# A helical minibinder against an ArsR family regulator

The target was a bacterial ArsR family transcriptional regulator.

Target sequence: MNQLINLFKAFSDLNRLRVLAALSQHEELCACQITELLAITPASVSRHMNILISAHLVESRKEGRWVYYRLNRQNKQVNELVNWVMREFENDPAATETKERMAEILQYTPESLCQKQRQTSCSHKK

Starting binder: DEIEDFLEDLARNSRFRRAARRALRYYREYIAAERSNSSDAERAFRRFMRAFIRLVILMVLYRNSQ

Folding the sequences together gives this model.
């Protein structure tokens, strides 16, 4: 029962739907790629991702200073739920915009995006 | 039950009442199948979740169209 409430919260935001769409199309994204996609503050991105993690839809991993996100593929029911959500979302212009934005974002290395967004140590080039 | 109360409220007095009534009906079928330990519980859950997801997505997309 509590899981259903968390799923409702997770799906009840357009930015979180855009994140799920992006992670459905690309195996793993770093926090900087999601920040570029959503064009909101890093604190707001972190809050959205925590909601998705609490709903068990997304997993995170840290590698040094880097945070990466992926869909939780361990549970078949979660996979089916995300597929159903994406099917409903796909017909909305926001889904098309998300695909177009991701195509642009993926032309840059995660390192270059992090550097652009931060005044700090995301300086490694590819 | 928080989920049943939520769905009942939407089914009674919202622009989403048709989708909410569908989700509420399937929710009750799922709960009944769970309580009876029926082999249909998994199918009932899937039917409920599909209706529930549709309701939630309709609400999100409507809000963003305003």
């Amino acid at each position: 029962m509590n899981q259903l409430i968390n799923l409702f919260k997770a799906f009840s935001d357009l930015n979180r739907l855009r994140v799920l769409a992006a992670l459905s199309q690309h195996e793993e994204l770093c926090a900087c790629q999601i920040t570029e996609l959503l064009a909101i503050t890093p604190a707001s991105v972190s809050r959205h991702m925590n909601i998705l993690i609490s709903a068990h839809l997304v997993e995170s991993r840290k590698e040094g200073r880097w945070v990466y996100y992926r869909l939780n593929r361990q549970n078949k029911q979660v996979n089916e739920l995300v597929n159903w959500v994406m099917r409903e979302f796909e017909n909305d212009p926001a889904a098309t915009e998300t695909k177009e934005r991701m195509a642009e974002i993926l032309q840059y290395t995660p390192e270059s995006l992090c550097q652009k967004q931060r005044q700090t140590s995301c300086s490694h080039k590819k | 039950d928080e989920i049943e109360d939520f769905l009942e409220d939407l089914a009674r007095n919202s622009r989403f009442r048709r989708a909410a009534r569908r989700a509420l009906r399937y929710y009750r079928e799922y709960i009944a199948a769970e309580r009876s330990n029926s082999s249909d519980a998994e199918r009932a859950f899937r039917r409920f979740m599909r209706a529930f997801i549709r309701l939630v997505i309709l609400m999100v997309l409507y809000r963003n169209s305003q």

All structures and binding outcomes here were predicted from computer models, and none was measured.

## The target's amino terminus

The first trial made Y27F+F48K in the binder. Y27, on helix 2, had touched target M1, and F48, on helix 3, had rested against target L4. The pair was predicted to weaken binding greatly, and no reliable bound arrangement emerged. A charged lysine probably suited the leucine poorly, although the loss of the tyrosine hydroxyl may also have mattered.

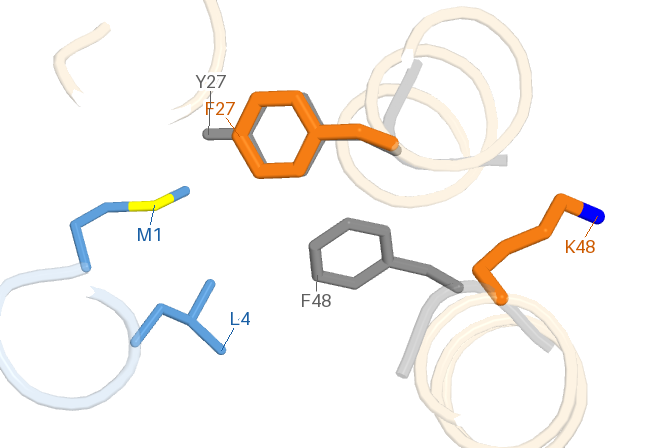
Y27F+F48K laid onto the parent's pose near target M1 and L4, with old side chains gray, new ones orange and target residues blue. The close-ups each come from a single predicted structure, whose polar contacts are dashed; only those that persist from model to model count as bonds in the text.

## The middle of helix 3

The second trial combined I53Y+R63K. Binder I53 had sat among target F11, L81, W84 and V85, while R63 had hydrogen-bonded to the backbone of target S12. The variant was far inferior by the score and could not be placed confidently on the target. Tyrosine may have been too bulky and polar for that hydrophobic cluster, but its effect was not separated from that of R63K.

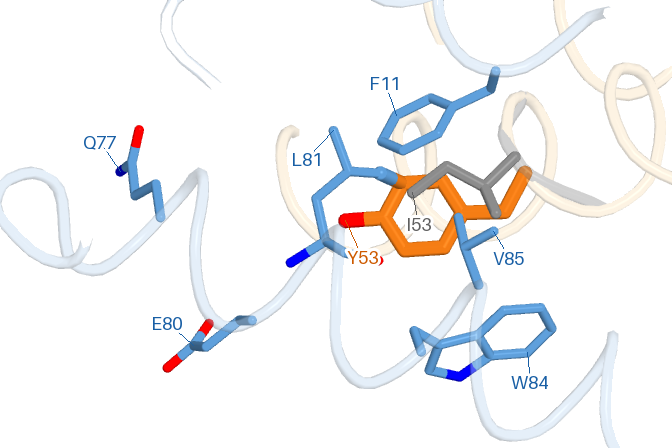
I53Y among target F11, Q77, E80, L81, W84 and V85.

L58K changed a helix 3 leucine that had no consistent contact with the target. It was predicted to improve binding greatly, and the variant became the parent sequence. The lysine made no lasting contact either, so the interface did not explain the gain. A charged residue away from the binding face may have favored the binder's fold or orientation.

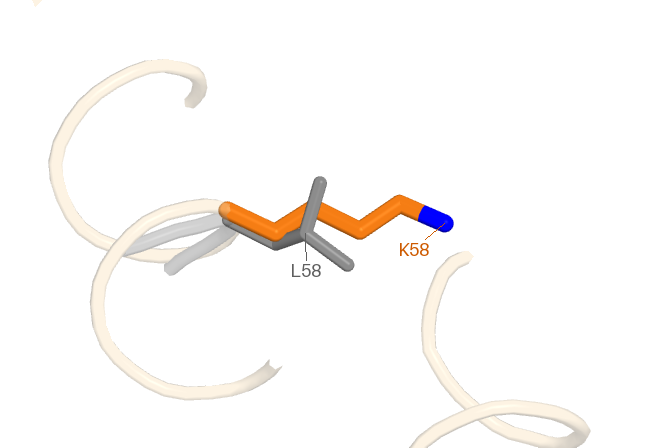
L58K, with no target residue close enough to draw.

Next came F52W+I57E. Binder F52 had lain against target F8, and I57 against target L17, V85 and E88. The result was a much poorer predicted binder, with no dependable pose. Glutamate would plausibly have been uncomfortable among hydrophobic side chains and beside the negative E88, and the larger tryptophan may have crowded F8.

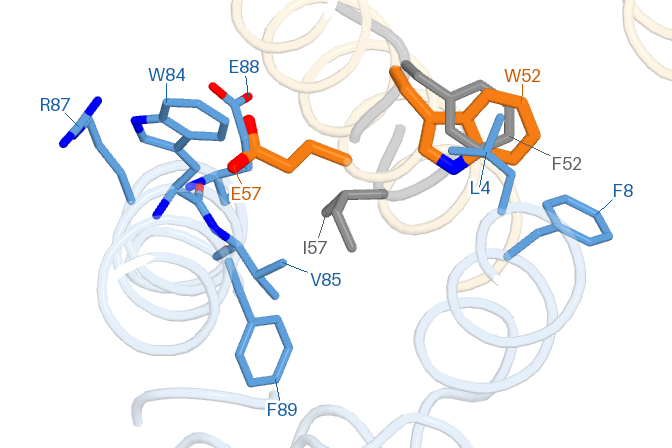
F52W+I57E laid onto the parent's pose, with target residues including F8, V85 and E88.

In L55V+V56I, the first mutation fell on a binder residue without a regular target partner, and the second on a valine touching target F8 and F11. The pair was predicted to strengthen binding, and both mutations were carried forward. I56 met the same two rings. Its extra carbon may have filled the space beside them more snugly, though L55V could have contributed indirectly.

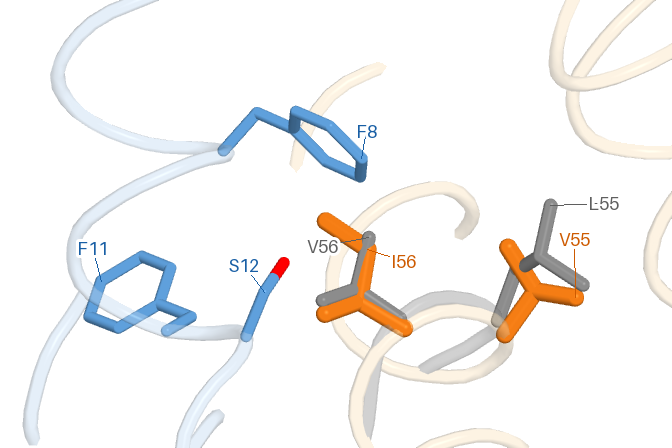
L55V+V56I with target F8, F11 and S12.

R50I replaced a binder arginine that had leaned on target W84 while lying near the like-charged R87. The mutation was predicted to impair binding severely. I50 still touched W84, and binder R54 now reached that ring too, so the contacts offered no clear explanation. Perhaps a long, flexible side chain with a water-facing charge suited this spot better than a short, branched one.

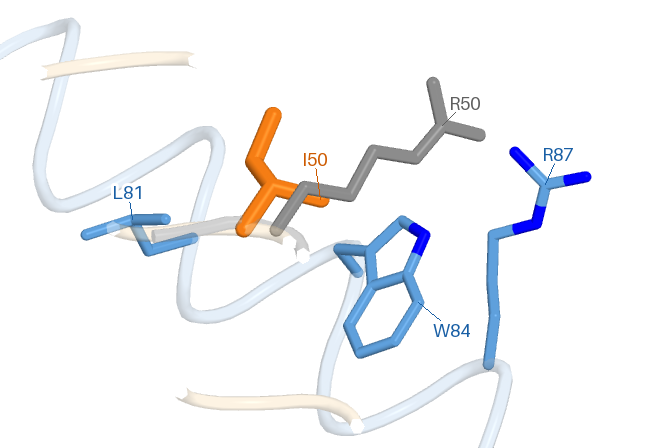
R50I beside target L81, W84 and R87.

## The surfaces around target E88 and F8

The seventh trial was R54Y+L61Q. Binder R54 had contacted target E88, and L61 had contacted target F89 and D92. This variant was far inferior to the parent sequence by the score, and its position on the target was uncertain. Removing a positive charge near E88 or a hydrophobic partner for F89 could each have been responsible.

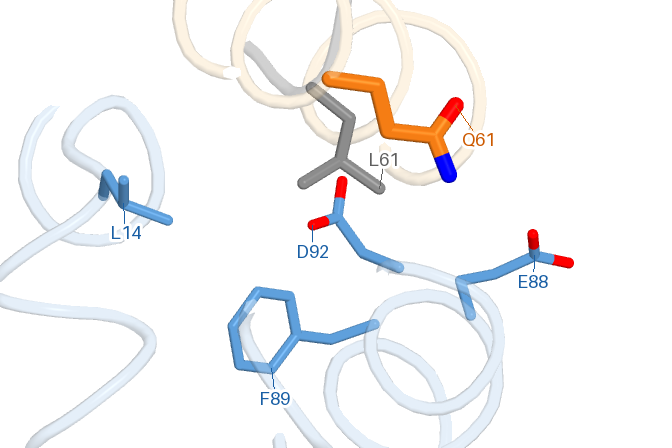
L61Q near target L14, E88, F89 and D92.

F52A+I57V shortened two helix 3 side chains. In the parent sequence, F52 had touched target F8, and I57 had touched target L17 and E88. The variant was a better predicted binder and became the new parent sequence. A52 still reached F8, while V57 met target V85, E88 and F89. Binder I3 gained contacts with target L4, I5 and F8, and binder F48 left L4. The smaller residues may have let helix 1 settle closer, but neither mutation could be credited alone.

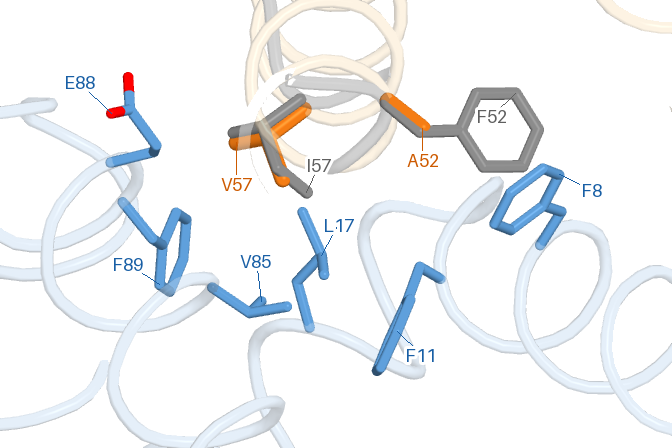
F52A+I57V with target F8, F11, L17, V85, E88 and F89.

## Helix 1 and the flanks of the interface

I3V+R18P altered the binder isoleucine lying against target L4, I5 and F8, along with a helix 2 arginine outside the interface. Predicted binding was about the same, and the parent sequence was retained. V3 kept L4 and I5 but no longer reached F8, suggesting that this contact was dispensable. P18 stayed clear of the target and seemed tolerated, despite proline's tendency to disrupt helices.

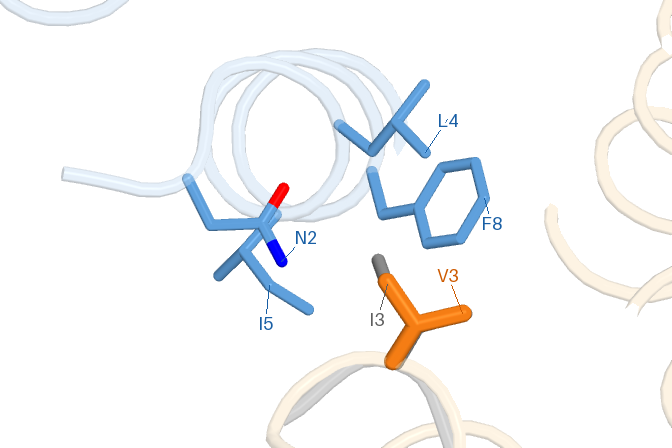
I3V near target N2, L4, I5 and F8.

The tenth trial paired F6S+R46L. Binder F6 had nestled against target I5 and F8, while R46, on helix 3, had formed a salt bridge with target E80 and touched W84. Binding was predicted to weaken sharply. S6 had no stable partner, and L46 touched only target Q77. Binder E2 and I3 also lost target I5, and V57 lost target V85. The likely costs were an aromatic anchor for helix 1 and a charge pair, in unknown proportions.

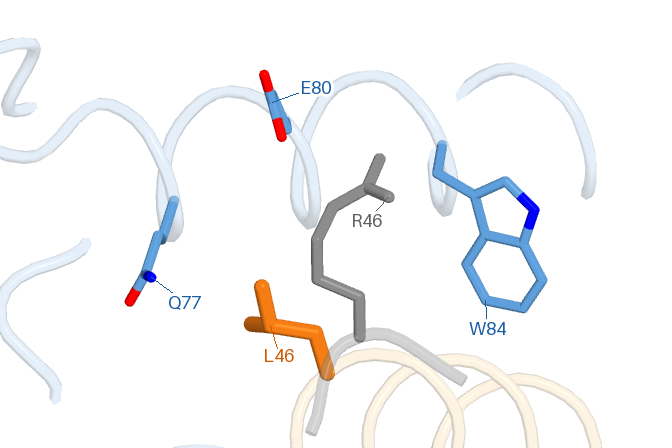
R46L with target Q77, E80 and W84.

R12K+A41E changed binder residues on helices 1 and 3, neither in sustained contact with the target. The variant was comparable by the score and was not adopted. The new side chains also stayed off the interface, which probably explained why the added negative charge mattered little.

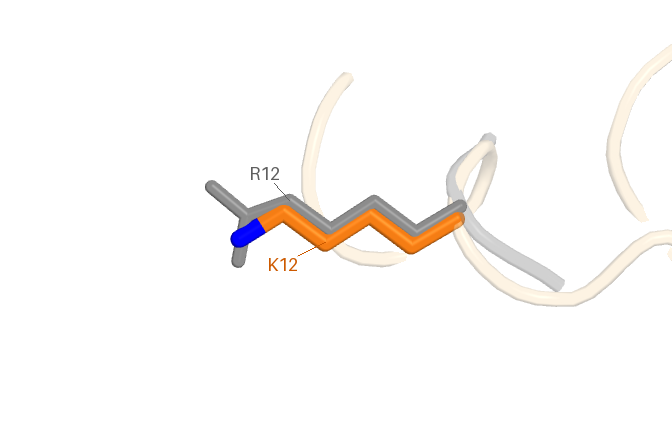
R12K, with no target residue within drawing distance.

E2Q removed the charge from a binder glutamate that had touched target I5. Predicted binding was essentially unchanged, so the parent sequence stood. Q2 kept the I5 contact, which apparently needed no charge. Elsewhere, binder R50 moved away from target R87, and binder V57 lost target V85.

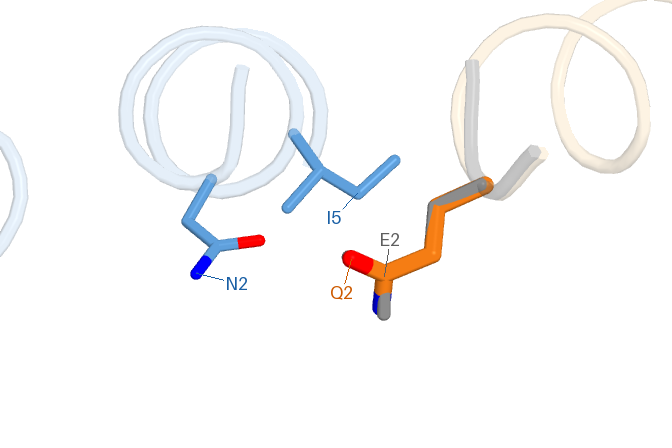
E2Q beside target N2 and I5.

## Helix 3 along target F11 to L17

I53P+V60I changed the binder isoleucine surrounded by target F11, L81, W84 and V85, and the valine lying against target S12, D13, L14 and L17. The pair was predicted to impair binding greatly. P53 retained only L81 and V85, and I60 only S12 and L14. Binder F6, R46 and M49 lost target I5, W84 and F8, respectively, although binder F48 regained target L4. Proline may have distorted the main binding helix, and the larger I60 may have fitted poorly as well.

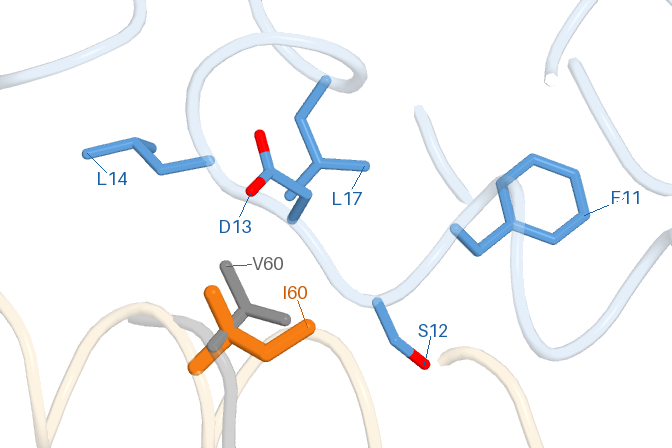
V60I with target F11, S12, D13, L14 and L17.

## The binder's amino terminus and outer surface

I3V+E8L again shortened the binder residue facing target L4, I5 and F8, this time also replacing a helix 1 glutamate with no fixed target partner. The variant was about as good a predicted binder as the parent sequence, which was kept. V3 touched only L4, binder V57 lost target V85, and binder R50 drew away from target R87. Binder L8 found no partner, so its hydrophobic surface presumably went unused.

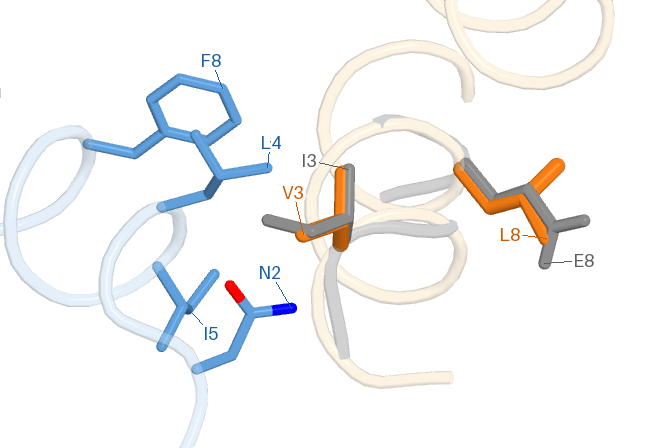
I3V+E8L with target N2, L4, I5 and F8.

N37G+Y62A trimmed a loop asparagine and a helix 3 tyrosine, both outside the binder's contact surface. Predicted binding hardly moved, and neither mutation was kept. G37 and A62 did not engage the target, and the original side chains appeared to have added little to recognition.

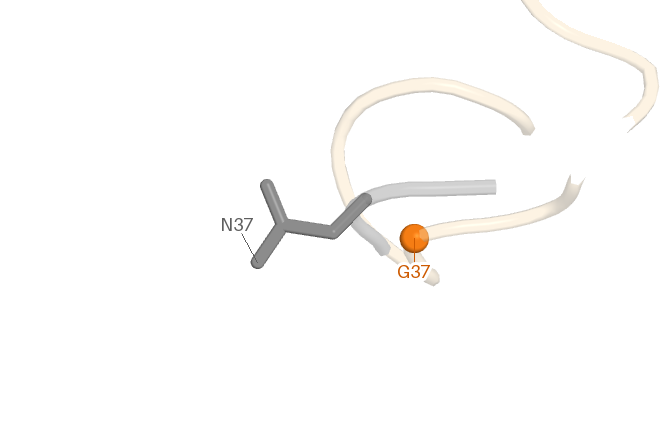
N37G, with no target residue near enough to show.

I3V+S39P joined the mutation opposite target L4, I5 and F8 to one at a binder loop serine away from the interface. The variant was level by the score and did not replace the parent sequence. V3 met only L4, P39 made no persistent contact, and binder F45 picked up target Q77. The loop probably accommodated proline without much strain.

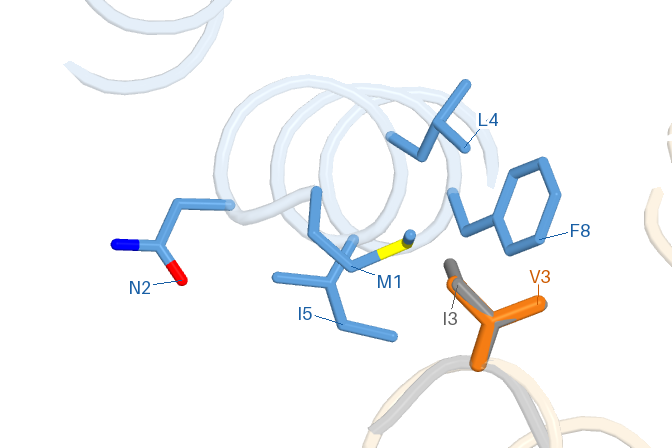
I3V near target M1, N2, L4, I5 and F8.

In N37G+D40E, neither the binder's loop asparagine nor its nearby helix 3 aspartate had held a target contact. Predicted binding was similar, and the pair was set aside. The replacements remained outside the interface, while binder R50 no longer lay close to target R87. Easing that possible repulsion seemed to bring little benefit.

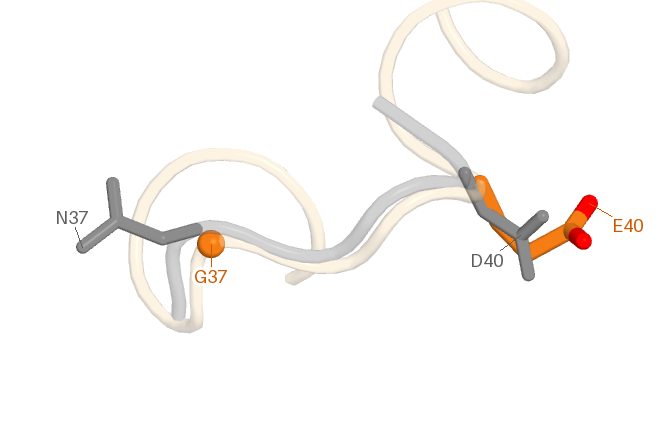
N37G+D40E, with no target residue close enough to appear.

I3V was then made alone, at the binder position touching target L4, I5 and F8. It left predicted binding about the same and was not carried forward. V3 contacted only L4, and binder R50 again parted from target R87. In agreement with the paired trials, the extra reach of isoleucine appeared unnecessary.

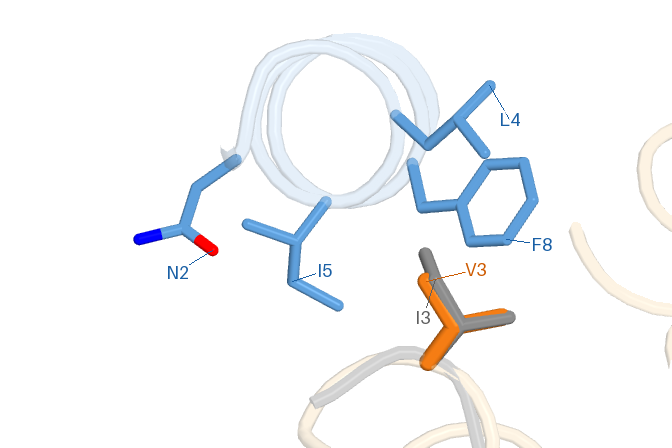
I3V alone, with target N2, L4, I5 and F8.

## The whole interface

The best design carried F52A+L55V+V56I+I57V+L58K. It had a confidently modeled interface and was a far better predicted binder than the starting design.

Final binder: DEIEDFLEDLARNSRFRRAARRALRYYREYIAAERSNSSDAERAFRRFMRAAIRVIVKMVLYRNSQ

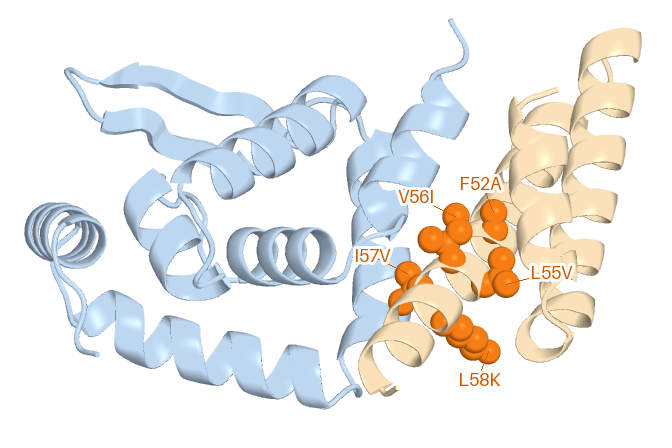
The final complex, with the target pale blue, the binder pale orange and side chains that differ from the start as orange spheres.

The predictions favored a largely hydrophobic face on binder helix 3. M49, I53 and I56 covered the target surface formed by L4, F8, F11, L81, W84 and V85, and V60 and L61 extended that face toward target L14 and F89. Modest aliphatic side chains were preferred in the combinations tried: alanine at 52 with valine at 57, and isoleucine at 56 with valine at 55. Off the contact face, lysine was strongly favored over leucine at 58.

Around this center, the models favored keeping binder R50 against target W84. Paired mutations also supported, less directly, an aromatic F6 against target I5 and F8, and arginines at binder positions 46 and 54 near target E80 and E88. Binder position 3 accepted isoleucine or valine, position 2 accepted glutamate or glutamine, and the loop was tolerant.

The changes to avoid, each seen only alongside another mutation, were tyrosine or proline at binder position 53, lysine at 48, glutamate at 57, and polar replacements for F6 or L61.